One tryptophan stands out at this site, the only aromatic residue in a patch of helices and loops that mixes hydrophobic and charged side chains. It belongs to our target, a 6-pyruvoyl tetrahydropterin synthase family protein from Betaproteobacteria.

Here is the target: MFETSTAGSRRDASGFTIWKELRFEAACPFDDAGRYTGHSYLTRLYLHGSQLDVHAGWLRDFAEVKAIFKPIYQQLDHYALDCISDLSTYDNGSLAAWLVGQLNDTLPELRAVEVFESEQRGAAAYVQRSCDVHC

And here is our starting minibinder, 69 residues long: MSEEEAKEFEERIEALRRRARSLLAEIDEAKGRPDFSPESPEYRELLSDLEQVTSNLTALKQEYREAQQ

Folding the sequences together gives this model.
């Protein structure tokens, strides 16, 4: 079961940024002796939209974000991070970048992912946009 | 893996990406209707379809990565 905890918004000159937080529990490889440290990870997805109030408020409803994130959550929650075949380093930044790669294909509003292993330790990765006008 | 196999994977991945984008457009269209309800079977089915497509995309990307090794 994956969990959402908070959502918010902030207006800027080019539109709105909202965020959605999702939590999962995973084991991070600790050393070369096969030991693991367990973390309660918080992920924060930052979404940008230019039209907030067209029909239903936010451009992307949180139920829709959850549907996109659920298969990713199922790979992460209650697993060791070295189970992810294309993740070779396990710091918060590496995990954030991996999440961007997983989500960028299907979540066009995504701007950034933050990953926190604790309240005091986290990292962010940012979406590198290429122009794709046919979408 | 051969160039032909890689191209086949990439085409399948792109097809799933297009399907996901199409589902998001259908969701936006449904939400724009004056009688929209988040409890409607139509909206719920679109969310379920989106979940299935993203699950299939995730699985296919993993299969592709494993085939590259």
């Amino acid at each position: 079961m994956f969990e959402t905890s908070t959502a918010g918004s902030r207006r800027d000159a080019s539109g709105f940024t909202i965020w959605k937080e999702l939590r999962f529990e995973a084991a991070c490889p600790f050393d070369d002796a096969g030991r693991y440290t367990g973390h309660s990870y918080l992920t924060r997805l930052y979404l940008h939209g230019s039209q907030l109030d067209v029909h239903a408020g936010w451009l992307r409803d949180f139920a829709e974000v959850k549907a996109i994130f659920k298969p990713i959550y199922q790979q992460l929650d209650h697993y060791a991070l070295d189970c992810i075949s294309d993740l070779s380093t396990y710091d918060n930044g590496s995990l954030a970048a991996w999440l961007v790669g997983q989500l960028n294909d299907t979540l066009p509003e995504l701007r950034a992912v933050e990953v926190f292993e604790s309240e005091q330790r986290g990292a962010a990765a940012y979406v590198q946009r290429s122009c794709d006008v046919h979408c | 893996m051969s160039e032909e196999e890689a191209k086949e994977f990439e085409e399948r991945i792109e097809a799933l990406r297009r399907r996901a984008r199409s589902l998001l457009a259908e969701i936006d269209e449904a939400k724009g209707r004056p009688d929209f309800s988040p409890e409607s079977p139509e909206y719920r089915e679109l969310l379920s379809d989106l979940e299935q497509v993203t699950s299939n995309l995730t699985a296919l990307k993993q299969e592709y990565r494993e085939a590259q090794q």

Every structure and outcome you will meet is a prediction, with no measured affinity behind it. The binder presents two helices to the site. A script picks the swaps, always in the binder, and each trial is compared with the baseline, the best design so far.

Trial 1 is p.Leu24Ile, in the first helix, where the leucine rests against the target's Arg60. Predicted engagement likely remains steady, and we keep the baseline. Isoleucine leans on the target's Thr106 instead, so a similar hydrophobic side chain seems to serve equally well.

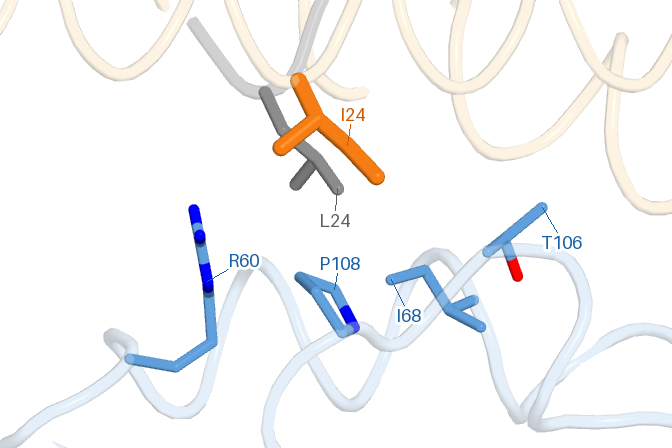
Here is p.Leu24Ile near the target's Arg60, Thr106 and Pro108, with the old side chain gray, the new one orange and target residues blue. Throughout, dashed lines are the polar contacts of just the one model drawn; the discussion ignores those that don't recur across predictions.

Trial 2 is p.Gln62Lys+p.Arg65Phe, in the second helix. The glutamine grazes the target's Gln75 and Ser85, and the arginine lies against its Ser85 and Asp86. The model says the pair strengthens the interface, making this our baseline. Lys62 finds no steady partner, while Phe65 covers the same two loop residues. A flat ring may suit that loop better than a flexible chain, though we cannot divide the credit.

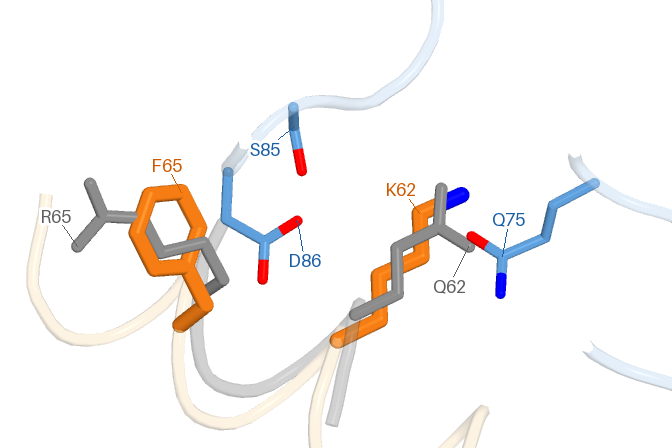
We see p.Gln62Lys+p.Arg65Phe with the target's Gln75, Ser85 and Asp86.

Trial 3, p.Gly32Ala, changes a first-helix glycine with no regular target contact. It seems inconsequential for predicted binding, and we leave it behind. Alanine generally suits helices, but it makes no lasting contact either.

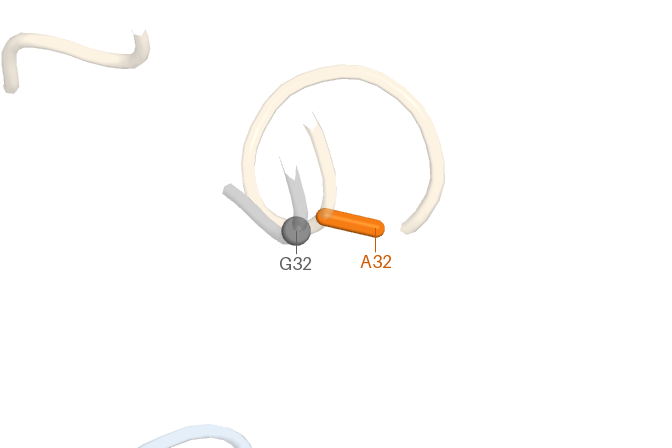
This is p.Gly32Ala, with no target residue close enough to draw.

Trial 4 is p.Ser40Leu+p.Leu50Ile. The serine sits in the binder's loop, off the interface, and the second-helix leucine touches the target's Ile68. The modelled variant is seemingly no different as a binder, so the baseline stays. Ile50 keeps that contact and Leu40 adds none. The binder's Thr54 gains the target's Ile72 while its Arg21 loses contacts, perhaps an even trade.

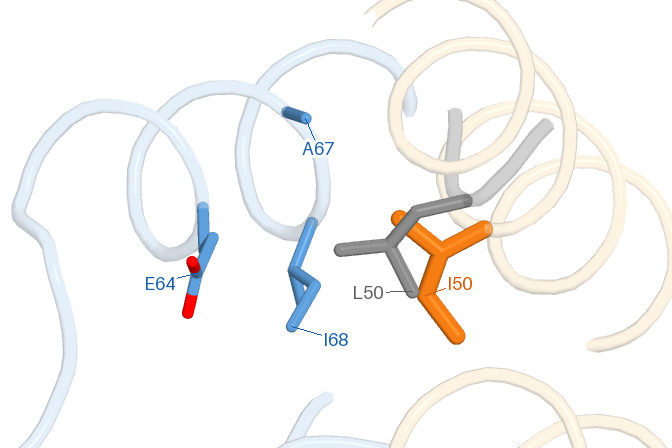
Here p.Leu50Ile appears beside the target's Glu64, Ala67 and Ile68.

Trial 5 is p.Leu47Gln+p.Glu51Ile, both in the second helix. The leucine lies on the target's Ala63 and Glu64; the glutamate touches its Ala67 and forms a salt bridge with its Lys70. It would seem that predicted affinity ends up far lower, and we discard the pair. The binder can no longer be placed reliably. A polar group at 47 or a branched one at 51 could be responsible.

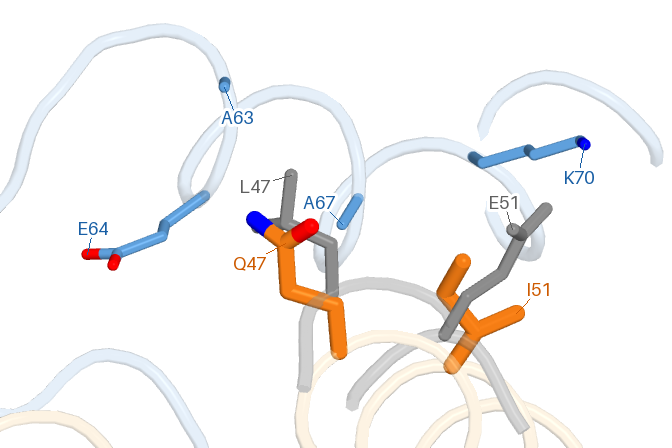
We see p.Leu47Gln+p.Glu51Ile against the target's Ala63, Glu64, Ala67 and Lys70.

Trial 6 is p.Ala30Val+p.Glu51Ser. The first-helix alanine has no steady partner, and the glutamate holds that bridge to the target's Lys70. Predicted engagement likely intensifies, and both swaps enter the baseline. Val30 stays off the interface. Ser51 gives up the bridge and hydrogen-bonds to the backbone of the target's Ala67, while the binder's Thr54 bonds to the backbone of target Ile68. A small side chain may let the helices nestle closer, although neither swap is tested alone.

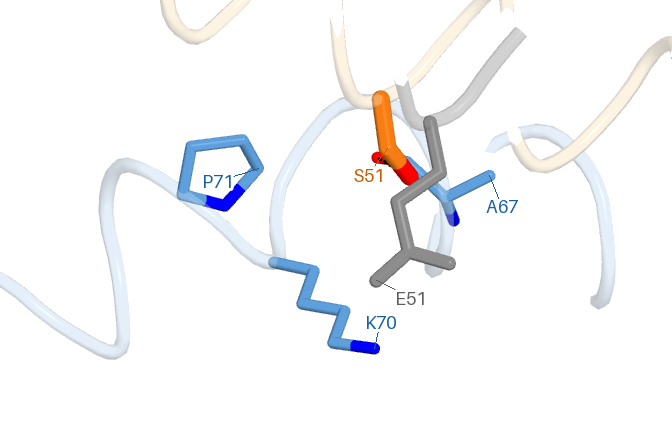
This view shows p.Glu51Ser with the target's Ala67, Lys70 and Pro71.

Trial 7 is p.Leu24Gly, and the leucine now rests on the target's Pro108. The model says this weakens the interface, so leucine stays. Glycine holds on to nothing, and two other links disappear: binder Asp28 to target Arg60, and binder Tyr43 to target Glu64. The leucine's bulk probably steadies this whole end of the interface.

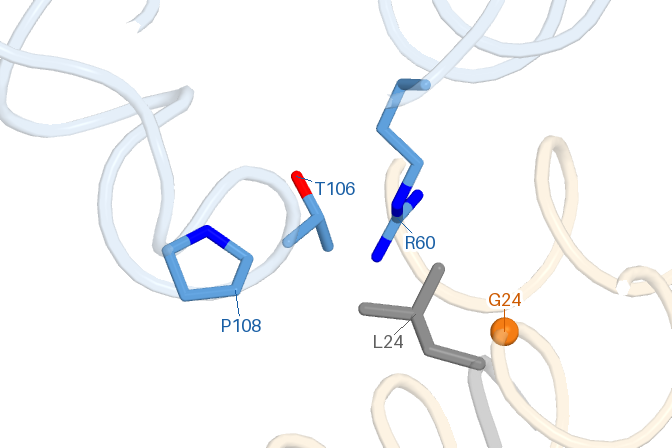
Here is p.Leu24Gly near the target's Arg60, Thr106 and Pro108.

Trial 8, p.Arg17Glu, replaces a first-helix arginine that forms a salt bridge with the target's Asp105. It seems strongly unfavorable to predicted binding, and we drop it. No dependable docking emerges, presumably because one negative charge now faces another.

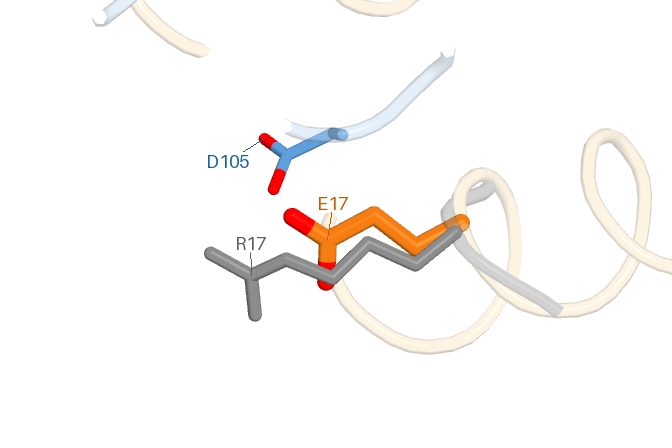
We see p.Arg17Glu overlaid on the baseline's pose, beside the target's Asp105.

Trial 9 is p.Leu50Val+p.Phe65Tyr. The leucine meets the target's Ile68, and the phenylalanine its Ser85 and Asp86. In the modelled complex, binding looks much the same, and the baseline stands. Both newcomers keep those partners, probably because one is still aliphatic and the other still aromatic.

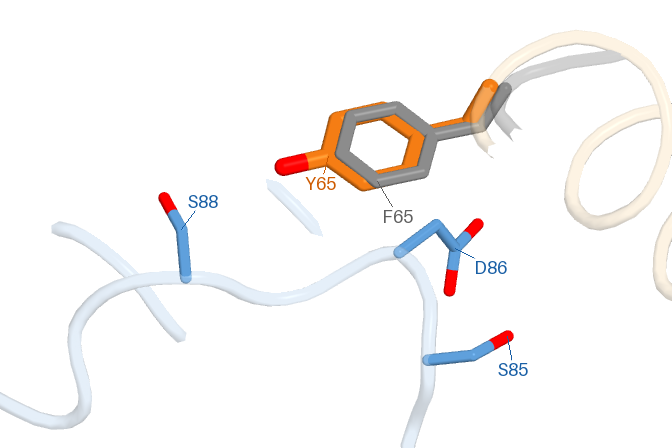
This is p.Phe65Tyr with the target's Ser85, Asp86 and Ser88.

Trial 10 is p.Thr58His, where the second-helix threonine hydrogen-bonds to the target's Gln102. Predicted affinity would seem to be far lower, so threonine remains. Yet histidine keeps that bond, adds one to the target's Gln75 and reaches our tryptophan, target Trp98. Look one turn back, though: the binder's Thr54 loses its hold on the backbone of target Ile68 and on Ile72. The ring may be wedging the helices apart, at a cost its new contacts cannot repay.

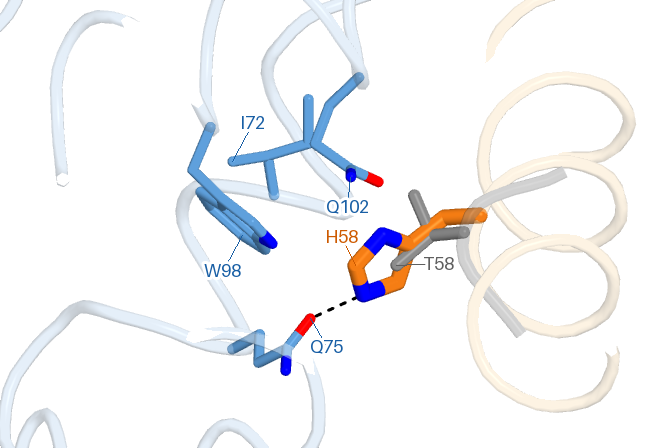
Here p.Thr58His sits among the target's Ile72, Gln75, Trp98 and Gln102.

Trial 11 is p.Arg17Gln+p.Leu47Tyr. The arginine pairs with the target's Asp105, and the leucine spans its Ala63, Glu64 and Ala67. Predicted engagement likely fades sharply, and neither swap is kept. The model cannot settle on a placement. Losing the positive charge could explain this, as could forcing a large ring against the target's helix.

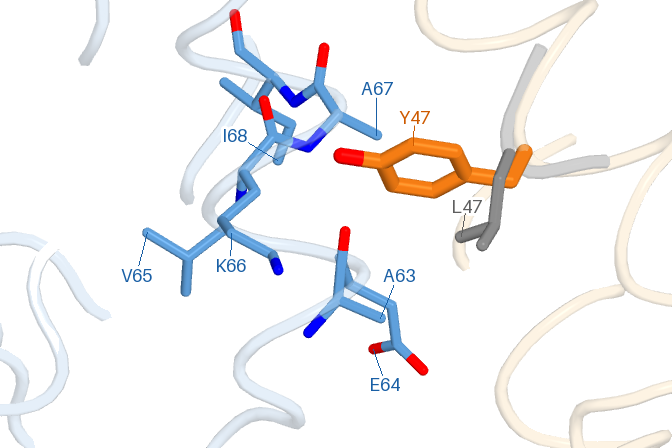
We see p.Leu47Tyr overlaid on the baseline's pose, along the target's Ala63 through Ile68.

Trial 12 is p.Leu24Thr+p.Ser51Trp. The leucine touches the target's Pro108, and the serine bonds to the backbone of its Ala67. The model says the pair greatly weakens the interface, and we set it aside. With no trustworthy arrangement to inspect, I suspect tryptophan is too large here, though threonine also removes hydrophobic surface.

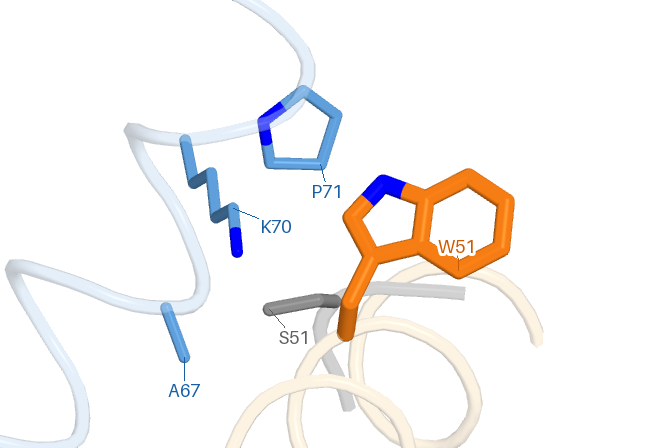
This view shows p.Ser51Trp by the target's Ala67, Lys70 and Pro71.

Trial 13 is p.Leu24Tyr+p.Thr54Phe. The leucine again starts on the target's Pro108, while the threonine bonds to the backbone of its Ile68 and nestles among Ile68, Pro71 and Ile72. The pair seems highly unfavorable to predicted binding, so the baseline holds. The binder's position becomes uncertain. Phenylalanine cannot make that hydrogen bond, and either ring may crowd the interface.

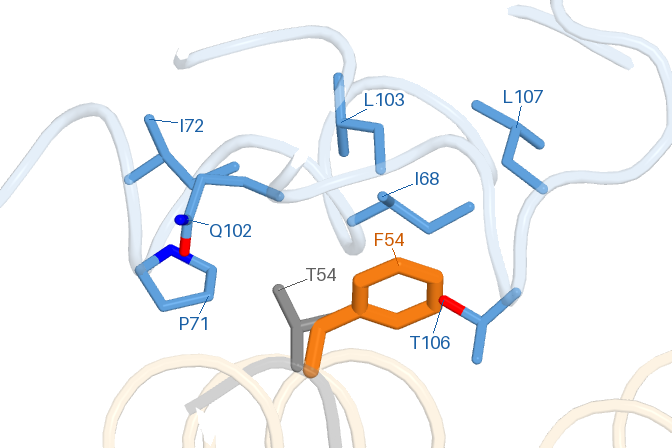
Here is p.Thr54Phe amid the target's Ile68, Pro71, Ile72 and Thr106.

Trial 14 is p.Leu50Ile alone, at the leucine touching the target's Ile68. The modelled variant is seemingly a stronger binder and becomes the baseline. Isoleucine keeps the contact, the binder's Ser51 settles against target Ala67, and its Lys62 forms a salt bridge with target Asp86. The different branching may subtly reseat the helix. Trial 4 showed no gain from this swap, but it included Leu40 and lacked Val30 and Ser51, so context probably matters.

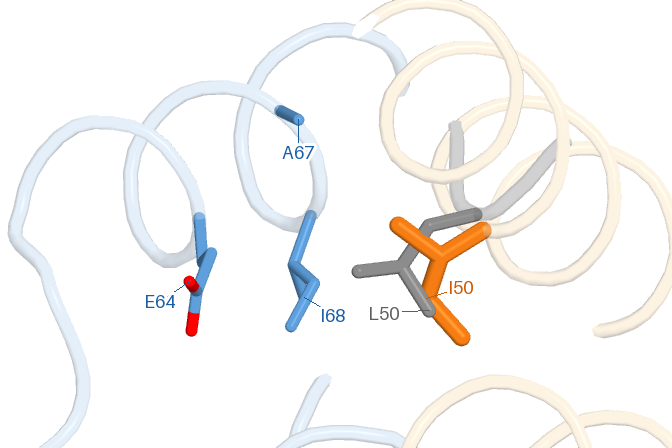
We see p.Leu50Ile with the target's Glu64, Ala67 and Ile68.

Trial 15 is p.Glu29Ala+p.Ser55Ala. The first-helix glutamate has no steady partner, and the second-helix serine touches the target's Pro71. Predicted affinity would seem to stay where it was, as does the baseline. Ala29 remains uninvolved and Ala55 still meets the proline, suggesting the hydroxyl is dispensable.

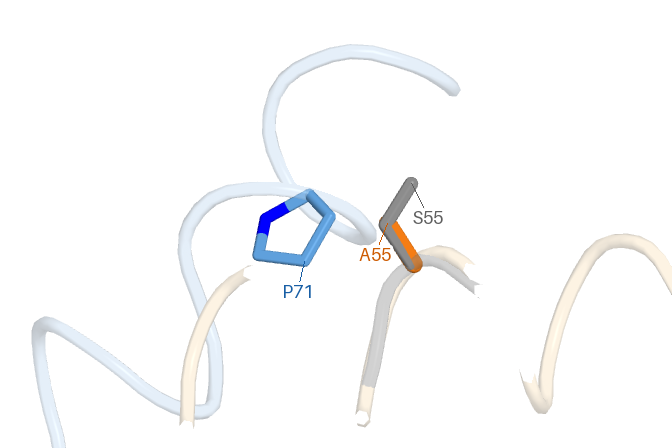
This is p.Ser55Ala beside the target's Pro71.

Trial 16, p.Leu23Ile+p.Phe36Tyr, alters a first-helix residue and a loop residue, both off the interface. Predicted engagement likely holds steady, and we adopt neither. These conservative replacements gain no lasting target contact.

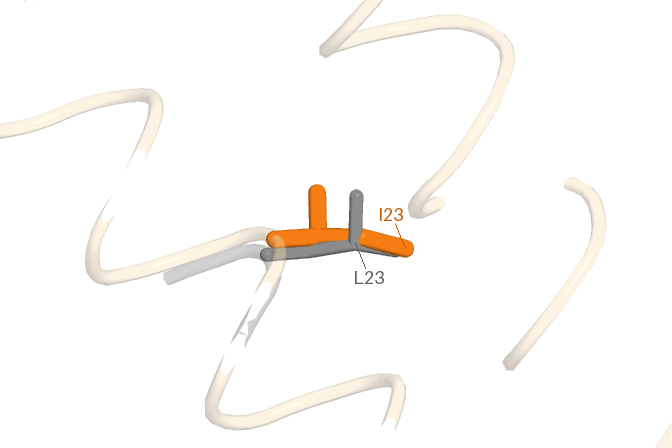
Here is p.Leu23Ile, with no target residue within drawing range.

Trial 17 is p.Glu11Asp+p.Ser55Ala. The first-helix glutamate lacks a target partner, and the serine rests on the target's Pro71. The model says the interface is left intact, and the baseline is unchanged. Asp11 finds no partner, and alanine again appears sufficient against the proline.

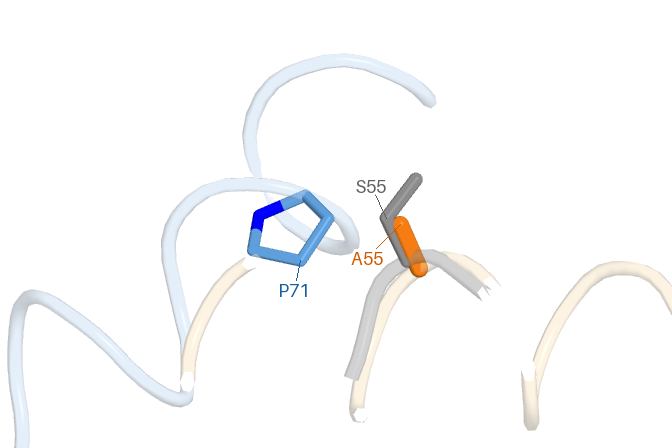
We see p.Ser55Ala facing the target's Pro71.

Trial 18 is p.Glu8Asp+p.Phe36Tyr, at first-helix and loop positions with no regular target contact. The pair seems inconsequential for predicted binding and is not carried forward. Neither new side chain engages the target, which probably explains it.

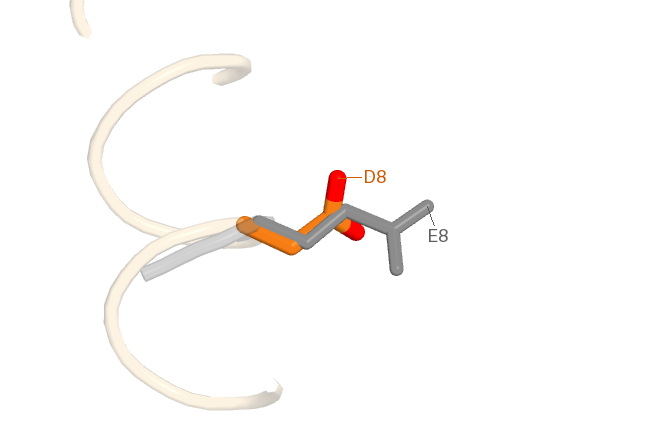
This is p.Glu8Asp, with no target residue near enough to show.

So the best design comes from trial 14 and carries p.Ala30Val+p.Leu50Ile+p.Glu51Ser+p.Gln62Lys+p.Arg65Phe. It is predicted to bind far better than the start, with a confidently modelled interface.

Here is its sequence: MSEEEAKEFEERIEALRRRARSLLAEIDEVKGRPDFSPESPEYRELLSDISQVTSNLTALKKEYFEAQQ

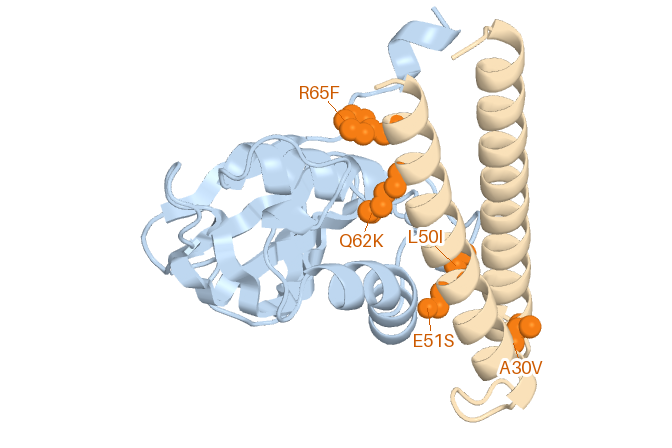
The whole final complex shows the target in pale blue and the binder in pale orange, with changed side chains as orange spheres.

What, then, does this target want? The predictions favor a close fit along its helical stretch from Ala63 to Ile72. On the binder, that means aliphatic residues at 47 and 50, preferably isoleucine at 50, a small serine at 51, threonine at 54 and 58, and serine or alanine at 55. Position 24 wants leucine or isoleucine.

Around that core, the predictions favor complementary charges: binder Arg17 and Lys61 for target Asp105, Asp28 for target Arg60, Lys31 for target Glu64, and Lys62 for target Asp86. Of these, only Arg17 is probed alone. An aromatic ring at binder position 65 suits the target's Ser85 and Asp86.

Avoid a negative charge at binder position 17, glycine at 24 and histidine at 58. Be wary, too, of large rings at 24, 47, 51 and 54, although that evidence comes only from paired swaps. In these models, a snug fit seems to count for more than extra contacts.